Engineer: The starting design is a nanobody against a DUF4183 domain-containing protein from Flavobacteriaceae.

The target sequence is: MDNVTGDPGAGNESTVEEVVQAIAPITSRAARVFYPPSIAIDASTNGTFTINLYNEYTTQFATPVAVSTGAPNAIPTYAATDLYYYVTFADSTVFNTGTMSIDGNGVLTYTIIGQPTDLNALINVVFVVK

The nanobody sequence is: QVQLVESGGGLVQAGDSLRLACAASGITLKNYVIGWFRQAPGKEREYIARINSDGSDIYYADSVKGRYTISRDNAKNTAYLQMNSLKPEDTANYYCAAIEPGYNLDAPESYRYWGQGTQVTVSS

The two are predicted to dock like this:
Amino acid sequence: MDNVTGDPGAGNESTVEEVVQAIAPITSRAARVFYPPSIAIDASTNGTFTINLYNEYTTQFATPVAVSTGAPNAIPTYAATDLYYYVTFADSTVFNTGTMSIDGNGVLTYTIIGQPTDLNALINVVFVVK
Amino acid sequence: QVQLVESGGGLVQAGDSLRLACAASGITLKNYVIGWFRQAPGKEREYIARINSDGSDIYYADSVKGRYTISRDNAKNTAYLQMNSLKPEDTANYYCAAIEPGYNLDAPESYRYWGQGTQVTVSS
Repeated sequence: MDNVTGDPGAGNESTVEEVVQAIAPITSRAARVFYPPSIAIDASTNGTFTINLYNEYTTQFATPVAVSTGAPNAIPTYAATDLYYYVTFADSTVFNTGTMSIDGNGVLTYTIIGQPTDLNALINVVFVVK
Repeated sequence: QVQLVESGGGLVQAGDSLRLACAASGITLKNYVIGWFRQAPGKEREYIARINSDGSDIYYADSVKGRYTISRDNAKNTAYLQMNSLKPEDTANYYCAAIEPGYNLDAPESYRYWGQGTQVTVSS
């Protein structure tokens, strides 16, 4: 029975707790923010469309094109309700960013108002684990 | 066999309110965007409102904005259109429709499932 002091900062137990408290925020943030796989958005036609960002993520992680020797064939994924979804940038000459929205399951609603000059619509997506 | 059934239409006076319901069977509305359309006699069909699956994205046409409120109750598999301050020009057959992901929400021809319609008549 370790009844060593009465000073919470002095014993082995206090030191271990201080280390856990110091690294928990860093470990939590490093594990929780990531870029999902590339997601193709067809901007060839004006209009309002939806795309399920979560399904794009899980589909690509479930069937990687190639894996290294010994790797499992699928990458682990979070559940849709375990994630926050962000569009951190969208080209306002292509998208109406004022009407863009994402629901709690990762479904993005977006409006195309112009066509990209180089066939690529610039949109940046980030996921954050809750 | 998918069915969307509108209800709540009828004859009302200008300034009155009316609430339409769109009850679905054969599909789970939670997975669809729901739109409301109307068509007056001799006129083209008008796209008037839309609500996404969790209600976080809503659209109204300028002709009804501020007077109509779209909502949904996914547990009851039903969508609603609350219509306030009705005018004679709101007289039309009102349709609900459901559209799958990946299609143009602004295009009526992209909506896969349609109700039969419910008539709303607003007398002056």

How does it sit?

Analyst: Every structure and binding outcome here is computed, and none comes from measurement. Numbering runs sequentially along each chain, not by an antibody scheme.

The binder's CDR3 lies along a target strand. Gly102 hydrogen-bonds through its backbone to target Thr50, while Asn104, Leu105 and Asp106 all bond to target Thr48. Asn104 also rests against target Phe49. In CDR2, Asp57 bonds to target Ser101 and leans on target Thr109. The binder's Asp54 bonds to the backbone of target Gly104 and lies against the like-charged target Asp103.

Engineer: With that as the baseline, what does Leu105 to Val in CDR3 do?

Analyst: It makes a poorer predicted binder. Leucine lies against target Thr48 and pairs with it backbone to backbone, whereas the valine design has no reliable placement. Valine is shorter and branches right beside the backbone, which may suit that pairing less well.

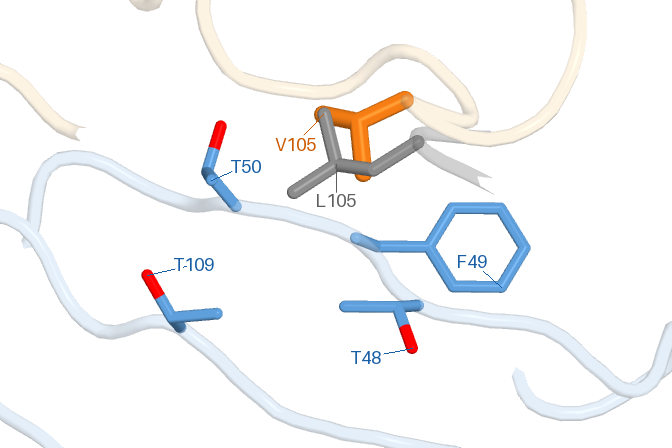
Leu105 to Val beside target Thr48, Phe49 and Thr50, with the old side chain gray, the new one orange and target residues blue. In every panel, a dashed line is a polar contact in that particular model; the description keeps to bonds found in a majority of the models.

Engineer: What about Ser56 to Asp in CDR2 together with Leu105 to Ile?

Analyst: Predicted affinity is lower. Ser56 only grazes target Ile102 and Asp103, and the new design's pose is uncertain. Aspartate could repel target Asp103, and isoleucine shares valine's early branch, so either change could be responsible.

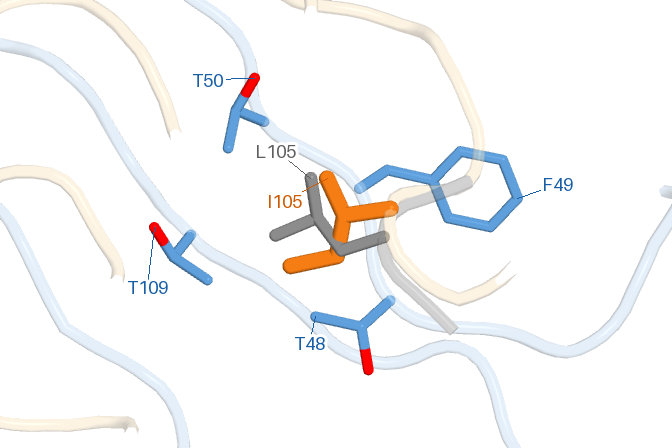
Leu105 to Ile, with target Thr48, Phe49, Thr50 and Thr109.

Engineer: And Tyr103 to Arg in CDR3?

Analyst: That design is predicted to bind worse. The tyrosine brushes target Thr48 and Phe49, and with arginine no dependable pose emerges. Such light contacts do not explain the loss.

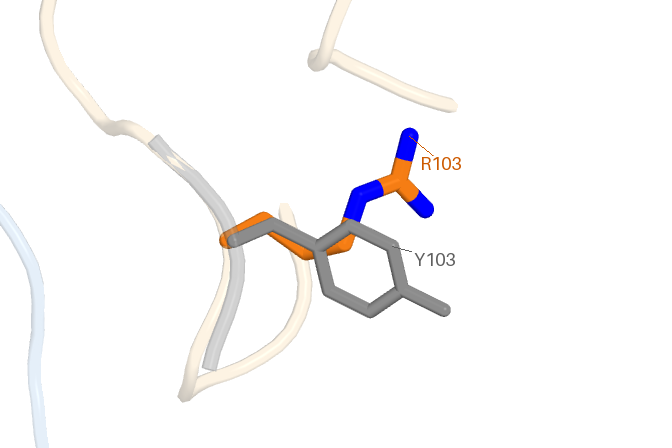
Tyr103 to Arg, with no target residue near enough to be drawn.

Engineer: How does Leu105 to Met fare?

Analyst: Predicted affinity is about the same, so the baseline keeps leucine. Methionine preserves the backbone pairing with target Thr48 and extends its side-chain contact to target Phe49 and Thr50, without a clear benefit. Like leucine, it has no branch next to the backbone, which may be why it fits where valine does not.

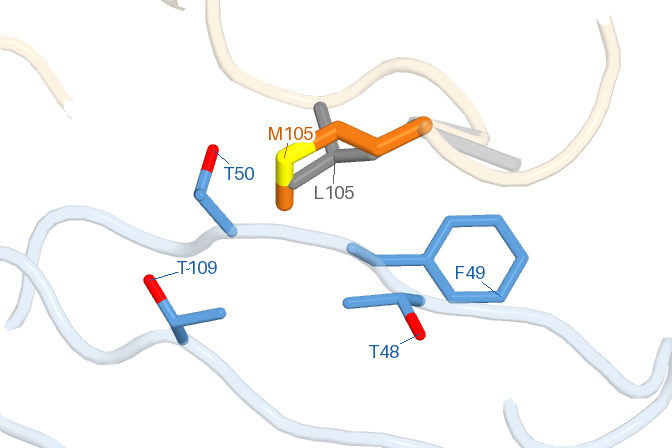
Leu105 to Met, with target Thr48, Phe49, Thr50 and Thr109.

Engineer: Suppose Ser56 to Asp is paired with Asn104 to Thr.

Analyst: The result is a poorer predicted binder. The binder's Asn104 bonds to the backbone of target Thr48 and rests on Phe49, while the variant cannot be placed with confidence. Threonine may be too short to replace that amide, but the added charge near target Asp103 is an equally possible cause.

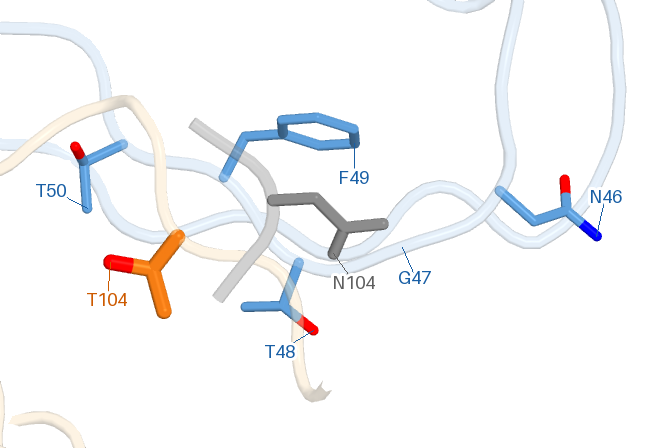
Asn104 to Thr, laid onto the earlier design's pose beside target Asn46 through Thr50.

Engineer: What happens with Asp57 to Tyr in CDR2?

Analyst: It is predicted to bind worse. Aspartate hydrogen-bonds to target Ser101 and sits against Thr109, and the tyrosine design finds no settled position. A large ring probably cannot reproduce that short polar link to the strand.

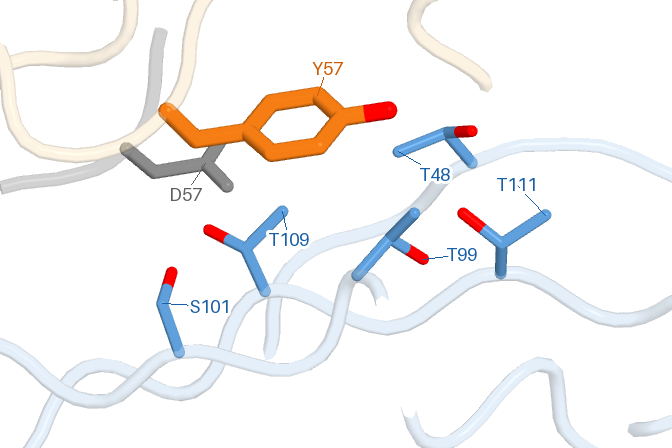
Asp57 to Tyr, with target residues including Thr99, Ser101 and Thr109.

Engineer: Over in CDR1, what does Val33 to Gln give?

Analyst: Lower predicted affinity. Valine makes only glancing contact with target Thr50, and with glutamine the pose becomes doubtful. A longer, polar side chain may be hard to accommodate here.

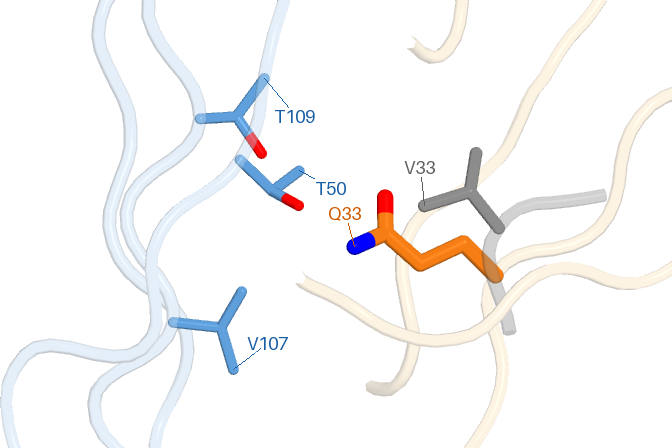
Val33 to Gln, with target Thr50, Val107 and Thr109.

Engineer: And Val33 to Leu, which stays hydrophobic?

Analyst: This is also a poorer predicted binder, with no trustworthy pose to show what replaces valine's light touch on target Thr50. Leucine and glutamine differ in polarity but are both larger than valine, so size is the likelier problem.

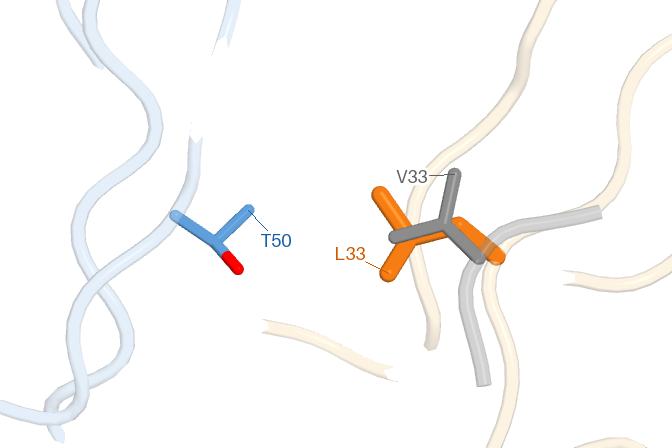
Val33 to Leu, next to target Thr50.

Engineer: What about Gly102 to Thr in CDR3?

Analyst: Predicted affinity drops. The glycine's backbone bonds to target Thr50, and the threonine design has no clear placement. Glycine allows close approach and unusual backbone angles, either of which a branched side chain could obstruct.

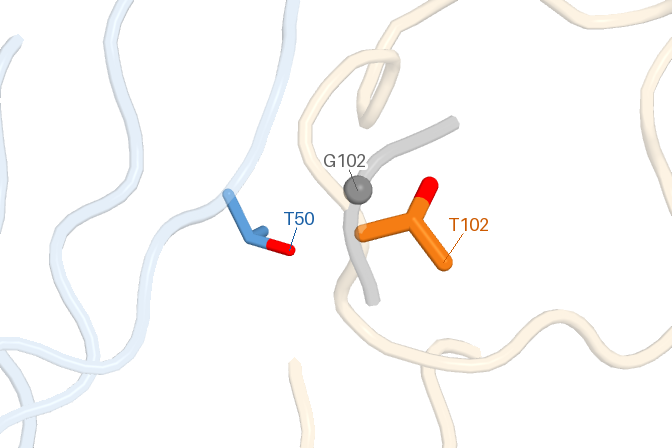
Gly102 to Thr, laid onto the earlier design's pose near target Thr50.

Engineer: How does Ser56 to Ile do on its own?

Analyst: It is predicted to bind worse. Serine skims target Ile102 and Asp103, while isoleucine leaves the pose unresolved. A bulky hydrocarbon is plausibly a poor neighbour for the target's carboxylate, which favors water or hydrogen-bond donors.

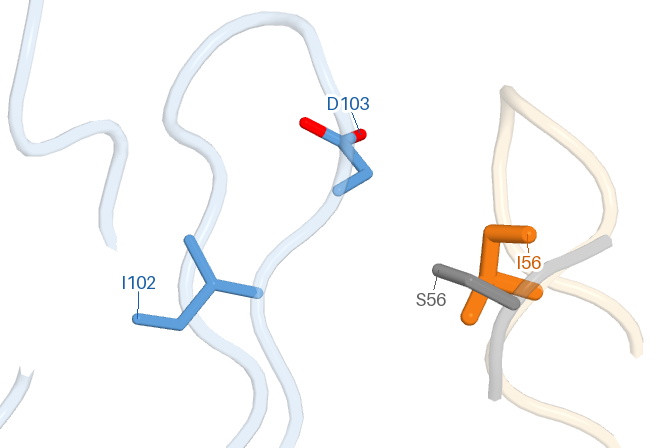
Ser56 to Ile, with target Ile102 and Asp103.

Engineer: What if Asp57 to Trp comes with Asn104 to Phe?

Analyst: Together they make a poorer predicted binder, whose position on the target is uncertain. Both changes put large rings in place of small polar groups, which bond to target Ser101 and the Thr48 backbone respectively. That fits the result for tyrosine at binder position 57, though the two effects cannot be separated.

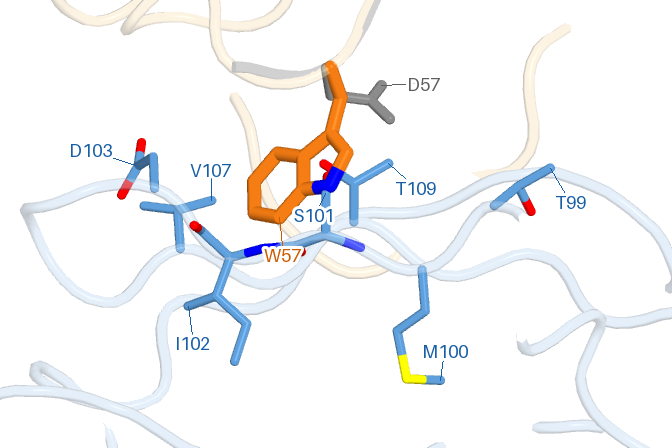
Asp57 to Trp, laid onto the earlier design's pose near target Thr99 through Asp103, Val107 and Thr109.

Engineer: And Tyr103 to Pro?

Analyst: Predicted affinity is lower, and the model offers no firm pose. The tyrosine's contact with target Thr48 and Phe49 is slight, but the binder residues on either side both bond to that strand. Proline restricts the backbone and might distort this stretch of CDR3.

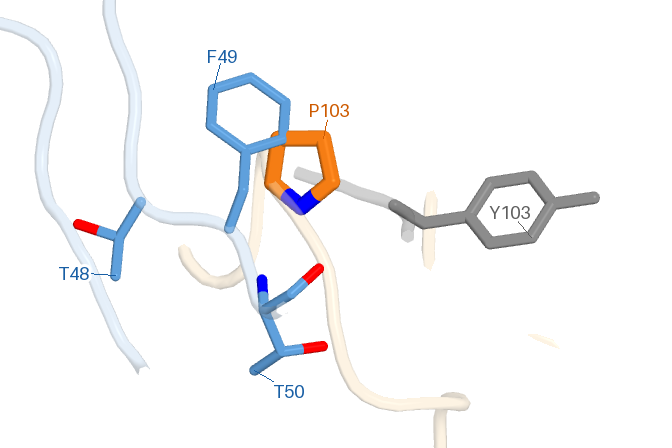
Tyr103 to Pro, laid onto the earlier design's pose beside target Thr48, Phe49 and Thr50.

Engineer: What comes of Asn52 to Ile in CDR2 with Tyr103 to Lys?

Analyst: This design is a better predicted binder, and both changes enter the baseline. Like the residues they replace, Ile52 just brushes target Asp103 and Thr109, and Lys103 just brushes target Thr48 and Phe49. Elsewhere, the binder's Asn104 gains a hydrogen bond to the backbone of target Asn46, while its Asp54 loses the bond to target Gly104.

That suggests a small shift in how the loops sit. Neither change can take the credit alone, and since arginine at binder position 103 is unfavorable, positive charge is not a sufficient explanation.

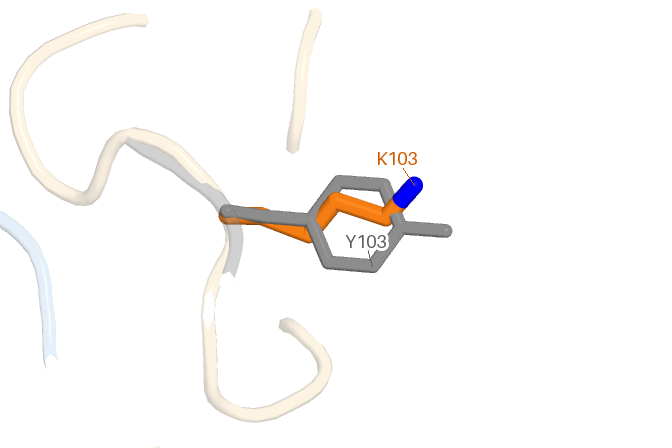
Tyr103 to Lys, with no target residue close enough to appear.

Engineer: On that baseline, what does Asp54 to Thr in CDR2 do?

Analyst: Predicted affinity is far higher, and the change is carried forward. The binder's aspartate presses a negative charge against target Asp103. Threonine keeps the close contact but hydrogen-bonds to that residue instead. The binder's Ser56 now also settles against target Asp103 and bonds to it. The gain probably comes from replacing repulsion with neutral hydroxyl donors around the carboxylate.

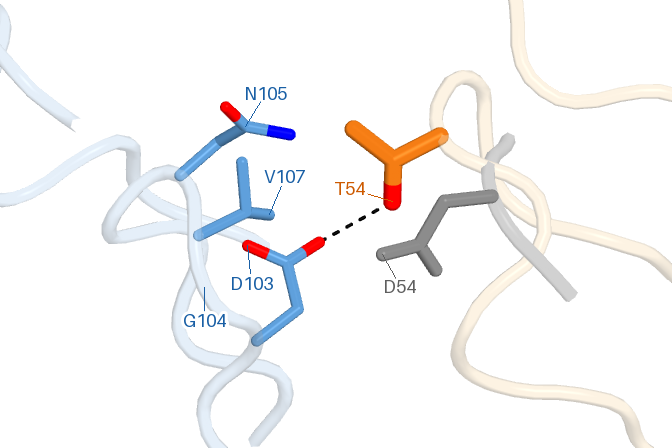
Asp54 to Thr, with target Asp103, Gly104, Asn105 and Val107.

Engineer: What about the binder's Arg50 to Gln, also in CDR2?

Analyst: That is predicted to bind far worse, so arginine stays. It only grazes target Thr48 and Thr109, yet the glutamine design has no credible pose. Those contacts do not account for so large a loss. Arginine may help support the binder's own loops, but that is conjecture.

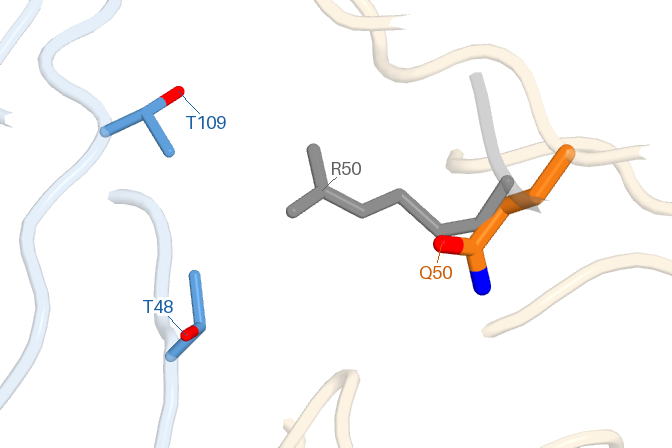
Arg50 to Gln, with target Thr48 and Thr109.

Engineer: How does Val33 to Ala turn out?

Analyst: It is a better predicted binder and becomes the baseline. Neither valine nor alanine keeps a steady target contact at this stage, and the binder's Gly102 loses its backbone bond to target Thr50, so the contacts do not explain the gain. With glutamine and leucine both unfavorable earlier, a reasonable inference is that less bulk here lets the neighbouring loops settle.

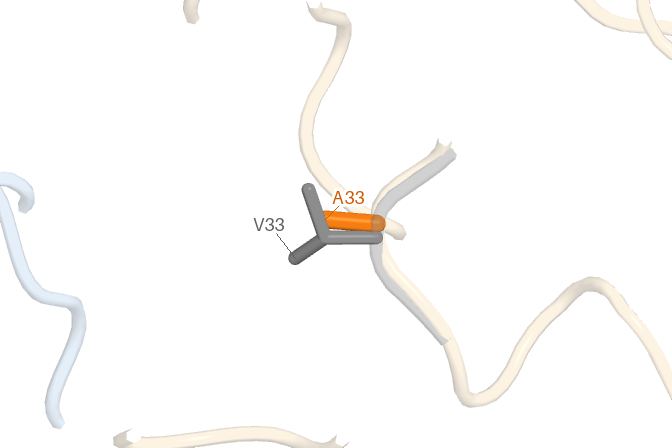
Val33 to Ala, with no target residue within drawing range.

Engineer: And Ile52 to Val?

Analyst: Predicted affinity is lower, so isoleucine remains. In this baseline Ile52 lies against target Thr50, whereas valine, one carbon shorter, only skims Thr50 and Thr109. The extra reach appears to provide useful nonpolar contact.

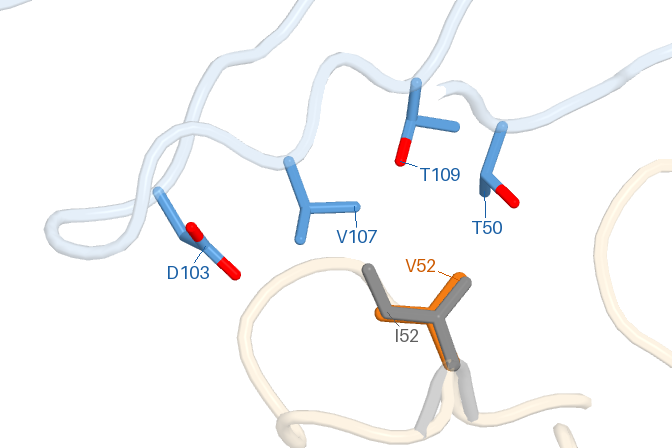
Ile52 to Val, with target Thr50, Asp103, Val107 and Thr109.

Engineer: Which design is best overall?

Analyst: The one combining Val33 to Ala, Asn52 to Ile, Asp54 to Thr and Tyr103 to Lys. It is predicted to bind far better than the start, and its interface is modelled with confidence.

Its sequence is: QVQLVESGGGLVQAGDSLRLACAASGITLKNYAIGWFRQAPGKEREYIARIISTGSDIYYADSVKGRYTISRDNAKNTAYLQMNSLKPEDTANYYCAAIEPGKNLDAPESYRYWGQGTQVTVSS

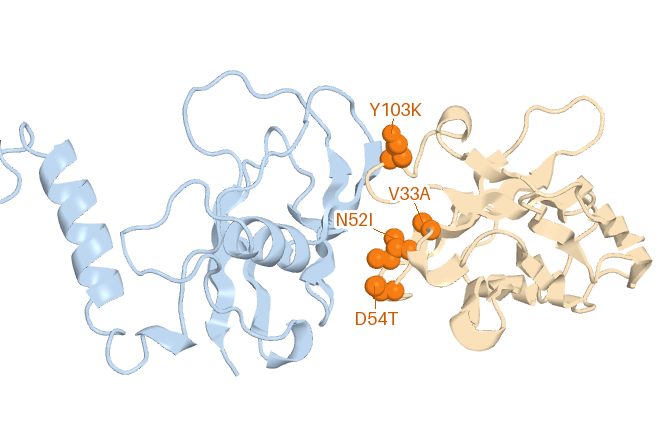
The whole final complex, with the target pale blue, the binder pale orange and the side chains that differ from the start as orange spheres.

Engineer: So what does this target want from a binder?

Analyst: The predictions favor polar contacts along its strands, supported by closely fitted side chains. In CDR2, that means small, neutral hydrogen-bond donors, Thr54 and Ser56, facing target Asp103. Alongside them, the binder's Asp57 bonds to target Ser101, and Ile52 reaches target Thr50.

In CDR3, they favor Asn104 bonding to the backbone of target Asn46 and Thr48, leucine or methionine at 105 pairing with target Thr48, and Asp106 bonding to that same threonine. The binder does best keeping Gly102 and Arg50, with a small residue at 33. Its Lys103 is supported only in combination with Ile52.

The predictions disfavor negative charge facing target Asp103. On the binder, they also argue against a bulky hydrophobe at 56, large rings at 57, anything bigger than valine at 33, proline or arginine at 103, and branching next to the backbone at 102 or 105.